The target is an Actinomycetes protein of the polyketide cyclase / dehydrase and lipid transport family, or possibly one domain of it.

Target sequence: MLSADRGGGVRLIVRGDLEETRALLAEFFTARGWRVHETTPARLDVETGSLRRTVLLGALAGSRFHLRARLELAEVPGGTRVRYRWGATVGRALGGVAGWTRASRRHAETAELLTAQLRERGILLEAAPDR

Starting minibinder sequence: DAARRALARIQAFIARELRYLYRSPSIRRNPRLRRLYRRLVRAFRAYRRNPALRARIRRAARRLLAAIPEDDDDYFDQYEAMRDVERILDEQ

In silico complex, binder last:
């Protein structure tokens, strides 16, 4: 029933140019203790926790449970489109349904916090699930 | 001992990632990608017998990932799987 090959994501349209939006995203994740990798001007790879500890300990990795996501930015009329996505790989590393469920929940919660912050700043133009 | 158990868990993790990778229609339907995948599996088998051969997995994984178009529906999941394999091998 639960499939480790399923990921998730959200698509956002944010007022501001690509560079401004990228800086906001990097600040959001950094403030929450995520490591931010700016692989290209239009792509952020973010991660937290320890992959090794998660592989060796599974759900017992606790606060060091590894999460990873990618944010892809593109200029659009009126703002910047952000595709915030996470893969199923972390669930597979965590040893089953409990690990997958926990990772999915944390990703969804983080996406909700980002969306809320953008809305509070008055720059969120659109938000929708990214199928 | 602790070291042997850790190696076994790392090997099990890589095996799961490789099984997940082959579920991708993009890889199964493309003869070139299937060939690259089989080379990756062969590298993993060699690594299981001799952990000093981990560099073969790294090279085979990079070659497979480089052949998958970045606009492929499965690309992000494939990239993450192979990046995780590469990182766990580097941290040994």
């Amino acid at each position: 029933m639960l499939s480790a090959d399923r990921g998730g994501g959200v698509r956002l349209i944010v007022r501001g140019d690509l560079e401004e939006t990228r800086a906001l995203l990097a600040e959001f994740f950094t403030a929450r203790g995520w490591r931010v990798h700016e692989t290209t001007p239009a792509r952020l790879d973010v991660e937290t926790g320890s992959l090794r500890r998660t592989v060796l300990l599974g759900a017992l990795a606790g606060s060091r449970f590894h999460l990873r996501a990618r944010l892809e930015l593109a200029e659009v009329p009126g703002g910047t489109r952000v595709r915030y996505r996470w893969g199923a790989t972390v669930g597979r590393a965590l040893g089953g349904v409990a690990g997958w469920t926990r990772a999915s929940r944390r990703h969804a919660e983080t996406a909700e916090l980002l969306t809320a912050q953008l809305r509070e700043r008055g720059i969120l133009l659109e938000a929708a699930p990214d199928r | 001992d602790a070291a042997r158990r850790a190696l076994a868990r790392i090997q099990a993790f890589i095996a799961r990632e490789l099984r997940y990778l082959y579920r991708s229609p993009s890889i199964r339907r493309n003869p070139r990608l299937r060939r690259l995948y089989r080379r990756l599996v062969r590298a993993f088998r060699a690594y299981r017998r001799n952990p000093a051969l981990r560099a073969r997995i790294r090279r085979a994984a990079r070659r497979l990932l480089a052949a998958i178009p970045e606009d492929d529906d499965d690309y992000f999941d494939q990239y993450e799987a192979m990046r995780d394999v590469e990182r766990i091998l580097d941290e040994q």

All structures and binding changes here are computed, not measured, and reflect how a prediction model judges each variant's interface.

## Mutant 1: R87Q

R87Q, in the binder's C-terminal helix, is predicted to boost binding. The arginine forms a salt bridge with target E47, but also sits near the positive charges of target R35 and R68. Glutamine instead hydrogen-bonds to R68 and rests against target L51. Relief from repulsion probably outweighs the lost bridge, and the edit is carried forward.

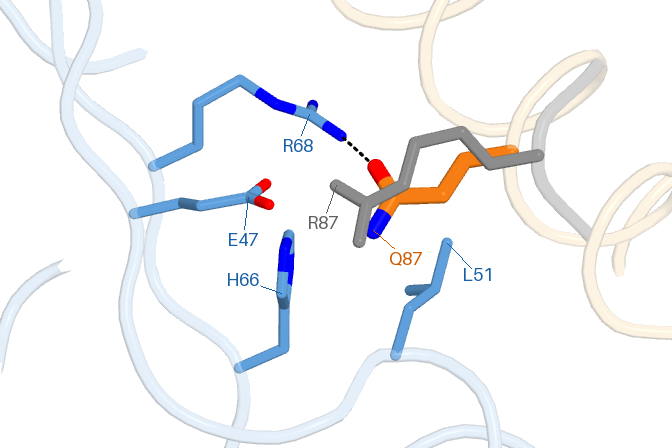
R87Q, with the old side chain in gray, the new one in orange, and target E47, L51, H66 and R68 in blue. These views use one predicted model apiece and draw its polar contacts as dashes; only those that persist from model to model count as bonds in the text.

## Mutant 2: Q87E

Q87E makes a far poorer predicted binder than the best design so far. Glutamate keeps the contact with target L51 and turns the hydrogen bond to target R68 into a salt bridge, but it brings a negative charge close to target E47. With both kinds of charge nearby, this position seems to suit a neutral side chain. Glutamine stays.

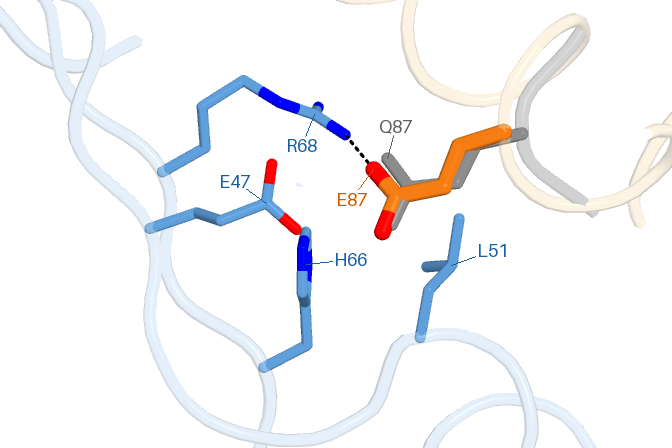
Q87E beside target E47, L51, H66 and R68.

## Mutant 3: E17Q

E17Q, in the binder's first helix, leaves predicted binding about the same. In this model the glutamate only grazes target T89 and A93, and glutamine does likewise while also brushing V90. Such light contact may explain why removing the charge matters so little. The edit is not kept.

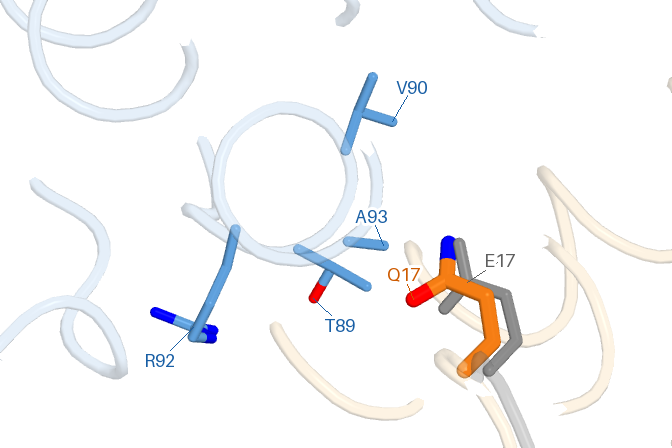
E17Q near target T89, V90, R92 and A93.

## Mutant 4: D84S

With D84S, in the C-terminal helix, the design becomes a better predicted binder. The aspartate's salt bridge to target R68 gives way to a hydrogen bond from serine. The binder's first helix also gains contacts: F13 and E17 with target T89, and R16 with target R92. The smaller, neutral residue may let both helices settle against the target. D84S joins R87Q in the best design so far.

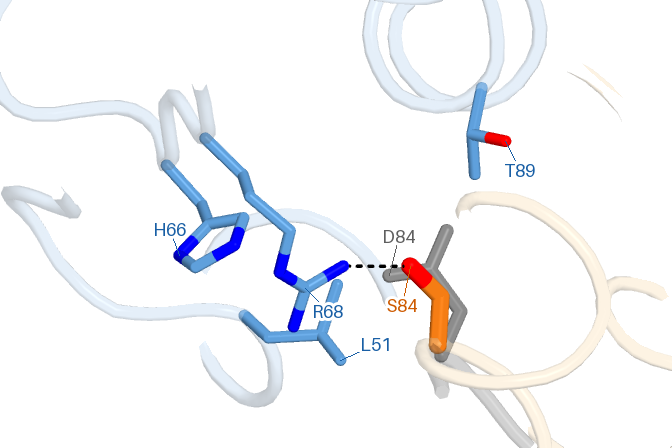
D84S among target L51, H66, R68 and T89.

## Mutant 5: A3E

A3E has no appreciable effect on predicted binding. This position lies at the beginning of the binder's first helix, where neither alanine nor glutamate makes steady contact with the target. The added charge apparently has nothing to act on, and alanine is retained.

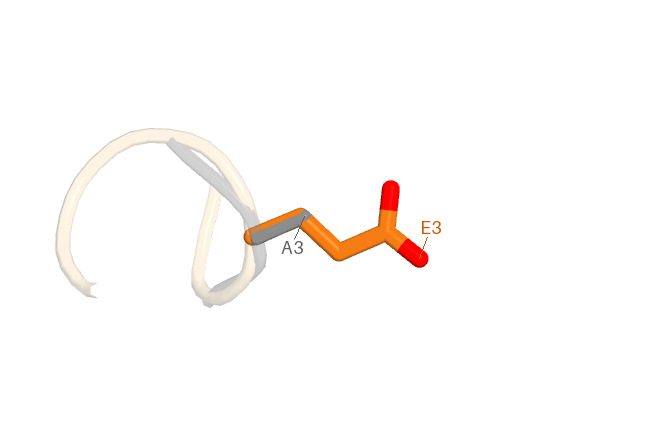
A3E, with no target residue close enough to be drawn.

## Mutant 6: E86L

E86L is predicted to boost binding. Neither side chain makes steady contact with the target from this spot in the C-terminal helix, so direct contacts don't explain the gain.

The changes appear in and around the preceding loop. Binder D73 gains salt bridges to target R83 and R85, and binder E70 a backbone hydrogen bond to target R70, while binder D74 and D77 let go of target R6. Leucine favors helices and may subtly alter how this region sits. The best design so far now carries R87Q, D84S and E86L.

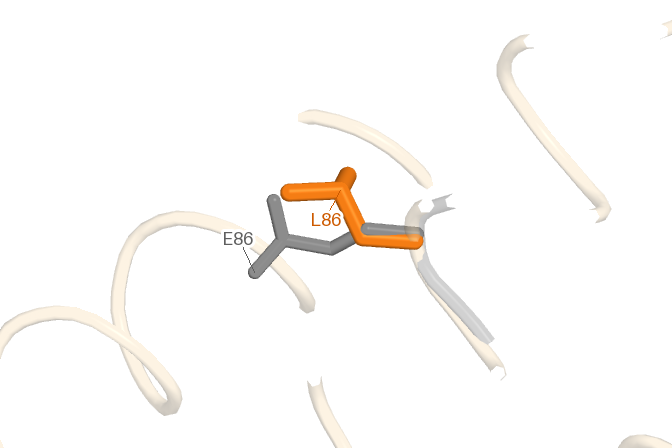
E86L, with no target residue near enough to show.

## Mutant 7: E80G

E80G is predicted to diminish binding sharply. From the C-terminal helix, the glutamate forms salt bridges with target R68 and R70, plus a backbone hydrogen bond with R68. Glycine is left barely in reach of R68, and the binder's first helix loses its contacts with target T89. Besides removing a well-placed charge, glycine probably loosens the helix it sits in. The edit is dropped.

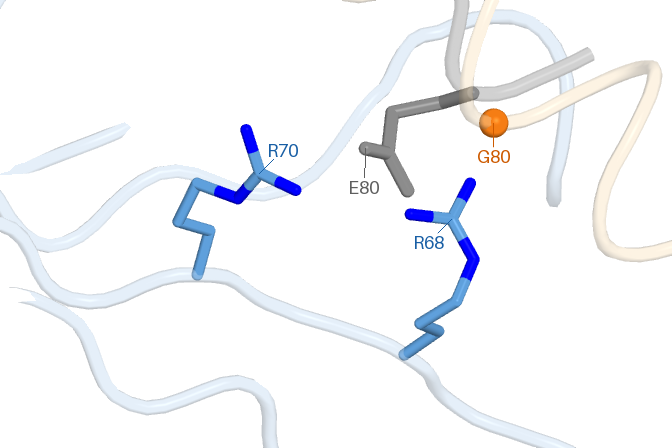
E80G next to target R68 and R70.

## Mutant 8: F76Y

The F76Y mutant is a poorer predicted binder. Phenylalanine, early in the C-terminal helix, lies against target R70, R85 and W86. Tyrosine keeps that packing and adds a hydrogen bond to the backbone of R85, so the local contacts offer no clear reason for the decline. The hydroxyl may be costly to bury, or may shift the binder, whose E17 loses its hydrogen bond to target T89. Phenylalanine stays.

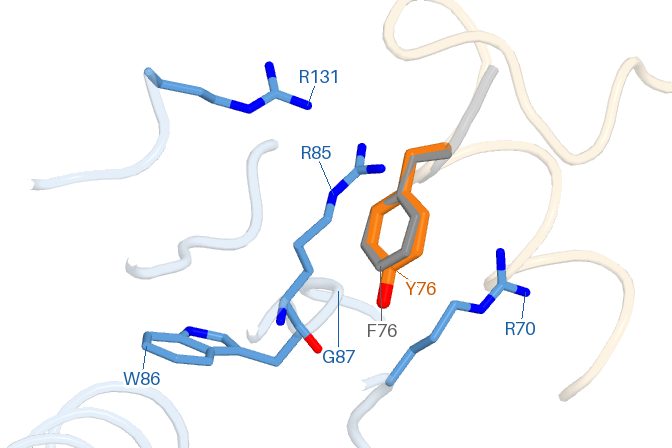
F76Y with target R70, R85, W86, G87 and R131.

## Mutant 9: Q87E

Q87E, now made alongside D84S and E86L, is predicted to diminish binding. In this background glutamine hydrogen-bonds to both target E47 and R68, which an amide can do because it both donates and accepts. Glutamate pairs with R68 and still touches target L51, but meets E47 with a like charge. That repulsion is the likely problem in both backgrounds, and the edit is set aside.

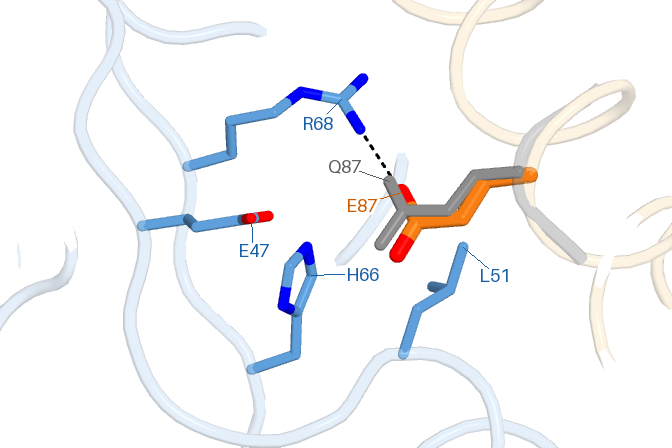
Q87E in the updated design, with target E47, L51, H66 and R68.

## Mutant 10: E91F

Predicted binding falls with E91F, near the binder's C-terminus. The glutamate hydrogen-bonds to the backbone of target R52, although it also lies near the negative target E47. Phenylalanine removes that repulsion and leans on R52, but cannot make the hydrogen bond. A polar contact seems more useful here than a ring, so glutamate remains.

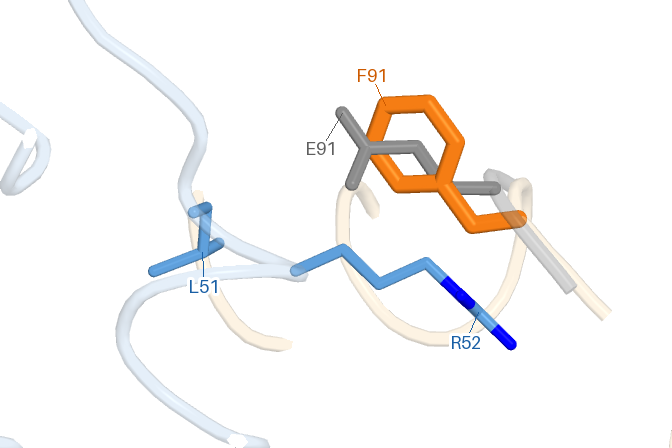
E91F beside target L51 and R52.

## Mutant 11: D77L

D77L is neither a better nor a poorer predicted binder. The aspartate, in the C-terminal helix, hydrogen-bonds to the backbone of G7 in a target loop. Leucine exchanges this for packing against target R6 and G87. The two kinds of contact appear to be worth about the same, and the edit is not carried forward.

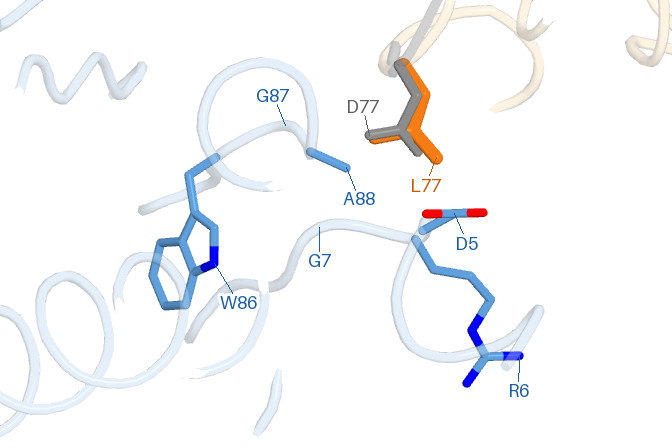
D77L near target R6, G7, W86 and G87.

## Mutant 12: F13L

F13L, in the first helix, is predicted to diminish binding. The phenylalanine ring spans target V55, T89 and A93, whereas leucine reaches V55 and A93 but misses T89. Binder I88 also loses touch with V55. Leucine is still hydrophobic, so the likely shortcoming is size and shape: it covers less of this patch. The ring is kept.

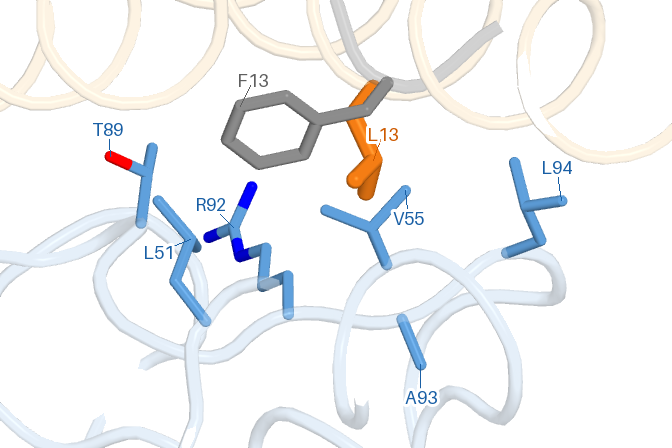
F13L with target L51, V55, T89 and A93.

## Mutant 13: Q87N

Q87N yields a poorer predicted binder. Asparagine has the same amide as glutamine on a side chain one carbon shorter. It still touches target L51, but the hydrogen bonds to target E47 and R68 disappear. Neutrality alone does not seem to be enough, since the amide must also reach its partners. Glutamine holds its place.

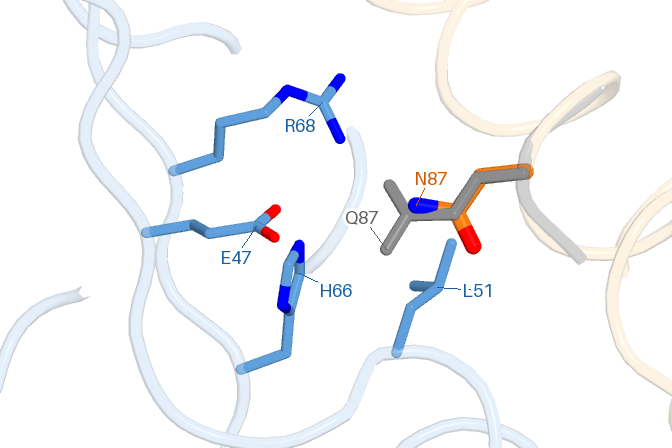
Q87N beside target E47, L51, H66 and R68.

## Mutant 14: F76K

A large drop in predicted binding follows F76K. Of the surface that phenylalanine covers on target R70, R85 and W86, lysine touches only R85. Binder E80 also loses its salt bridge to R70, though binder E70 picks one up. A flexible, positive side chain is probably a bad match for an arginine-rich site that had accommodated a flat ring. The edit is discarded.

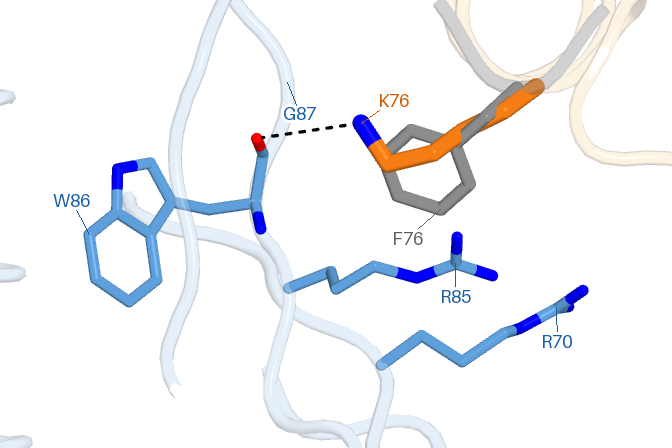
F76K against target R70, R85, W86 and G87.

## Mutant 15: S84F

S84F is predicted to diminish binding. Serine hydrogen-bonds to target R68 and touches T89, while phenylalanine spreads across target L51, H66, R68, T89 and V90. That broader contact comes without the hydrogen bond. Binder E80 also loses its backbone hydrogen bond to R68, and binder R83 its salt bridge to target D45. The bulky ring may push its neighbors out of position, and serine is retained.

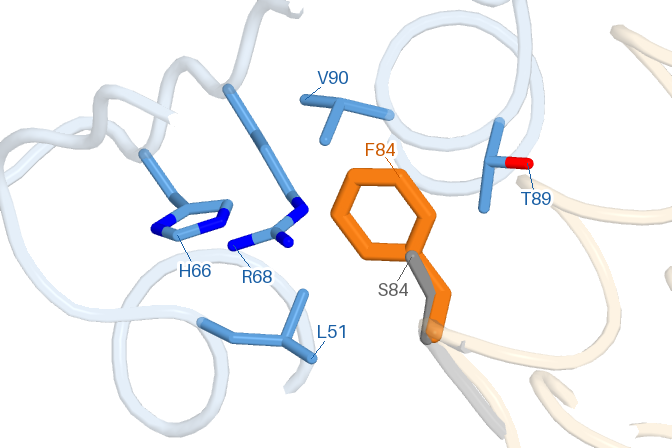
S84F among target L51, H66, R68, T89 and V90.

## Mutant 16: R9I

Predicted binding holds roughly steady with R9I, in the first helix. Arginine rests on target L56 and hydrogen-bonds to its backbone. Isoleucine gives up that bond but packs against both V55 and L56 of the target. Added hydrophobic contact plausibly offsets the lost polar one, and the best design so far keeps its arginine.

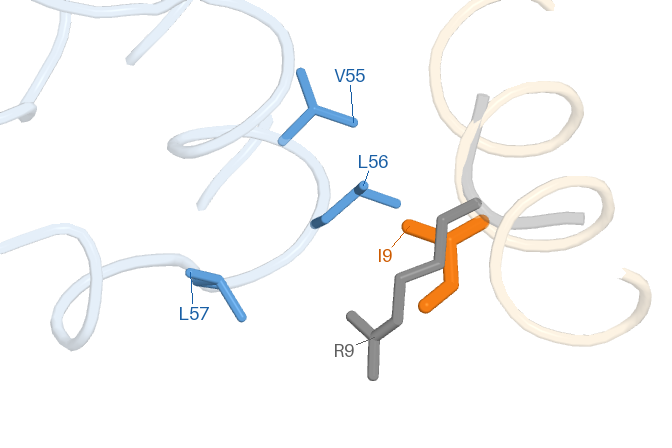
R9I next to target V55, L56 and L57.

## Mutant 17: D73W

D73W, in the loop before the C-terminal helix, gives a poorer predicted binder. The aspartate forms salt bridges with target R83 and R85. Tryptophan instead lies against target R85, D130 and R131, and binder E80 loses its bridge to target R70. The extra surface apparently cannot replace charge pairing on this positive part of the target, so aspartate stays.

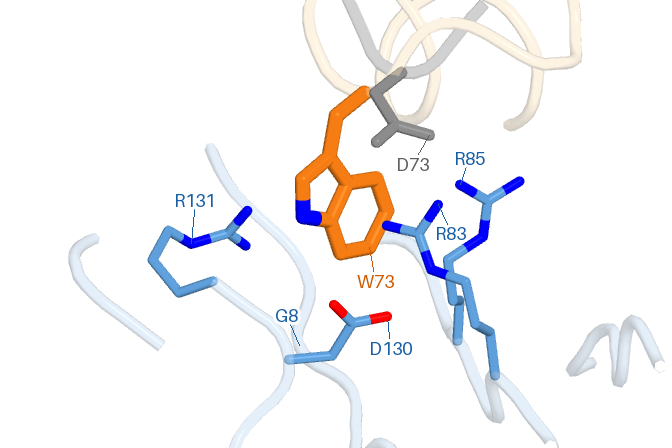
D73W with target R83, R85, D130 and R131.

## Mutant 18: F76M

F76M is predicted to diminish binding. Methionine preserves the packing on target R85 and W86 but misses R70, and binder D77 loses its hydrogen bond to the backbone of target G7. Taken with tyrosine and lysine, this suggests that the site prefers a side chain that is both flat and nonpolar. The edit is not adopted.

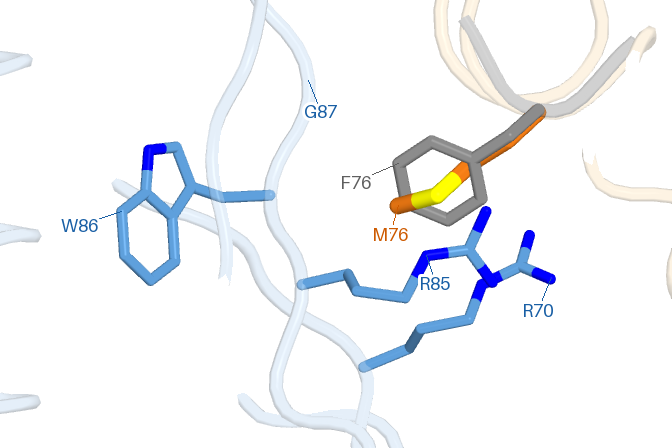
F76M against target R70, R85, W86 and G87.

## Mutant 19: E80A

The E80A mutant is a poorer predicted binder. Alanine only brushes target R68, G87 and T89, giving up the salt bridges to target R68 and R70 and the backbone hydrogen bond to R68. Because alanine suits a helix well, the loss points to the glutamate side chain itself. The steeper fall with glycine may reflect added flexibility on top of the missing charge. Glutamate is kept.

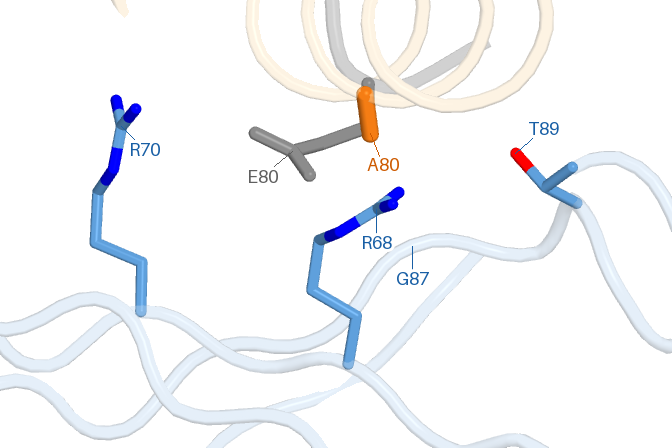
E80A near target R68, R70, G87 and T89.

## What this target wants

The best design overall is mutant 6, which combines R87Q, D84S and E86L and is a far better predicted binder than the starting design.

Final sequence: DAARRALARIQAFIARELRYLYRSPSIRRNPRLRRLYRRLVRAFRAYRRNPALRARIRRAARRLLAAIPEDDDDYFDQYEAMRSVLQILDEQ

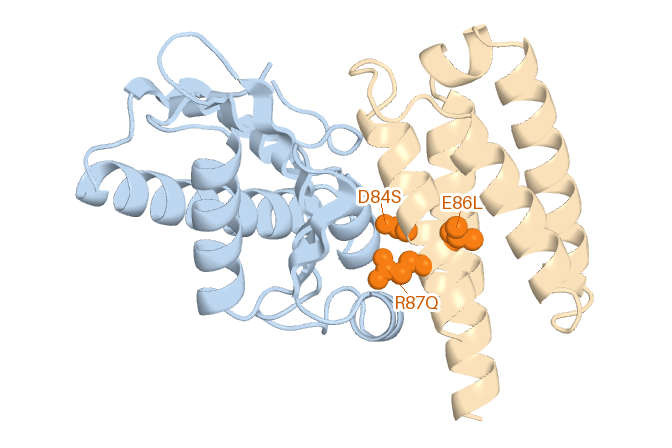
The final complex, with the target in pale blue, the binder in pale orange and the side chains that differ from the start as orange spheres.

The predictions favor acidic side chains facing the target's arginine-rich strands: binder E80 for target R68 and R70, and binder D73 for target R83 and R85. Where target R68 lies close to E47, they favor a neutral amide with enough reach, glutamine at binder position 87. Nearby, position 84 does best with a small, polar serine, and position 91 prefers glutamate to a ring.

For packing, the modelled interface relies on phenylalanine at binder position 76, against target R70, R85 and W86, and at position 13, across target V55, T89 and A93. Leucine at binder position 86 helps without steady target contact, while positions 3, 9, 17 and 77 tolerate the substitutions tried.

The predictions argue against a charge or a shorter amide at binder position 87, bulk at 84, and removing the acids at 73 and 80. They also disfavor every tested replacement of either phenylalanine, most strongly lysine at position 76.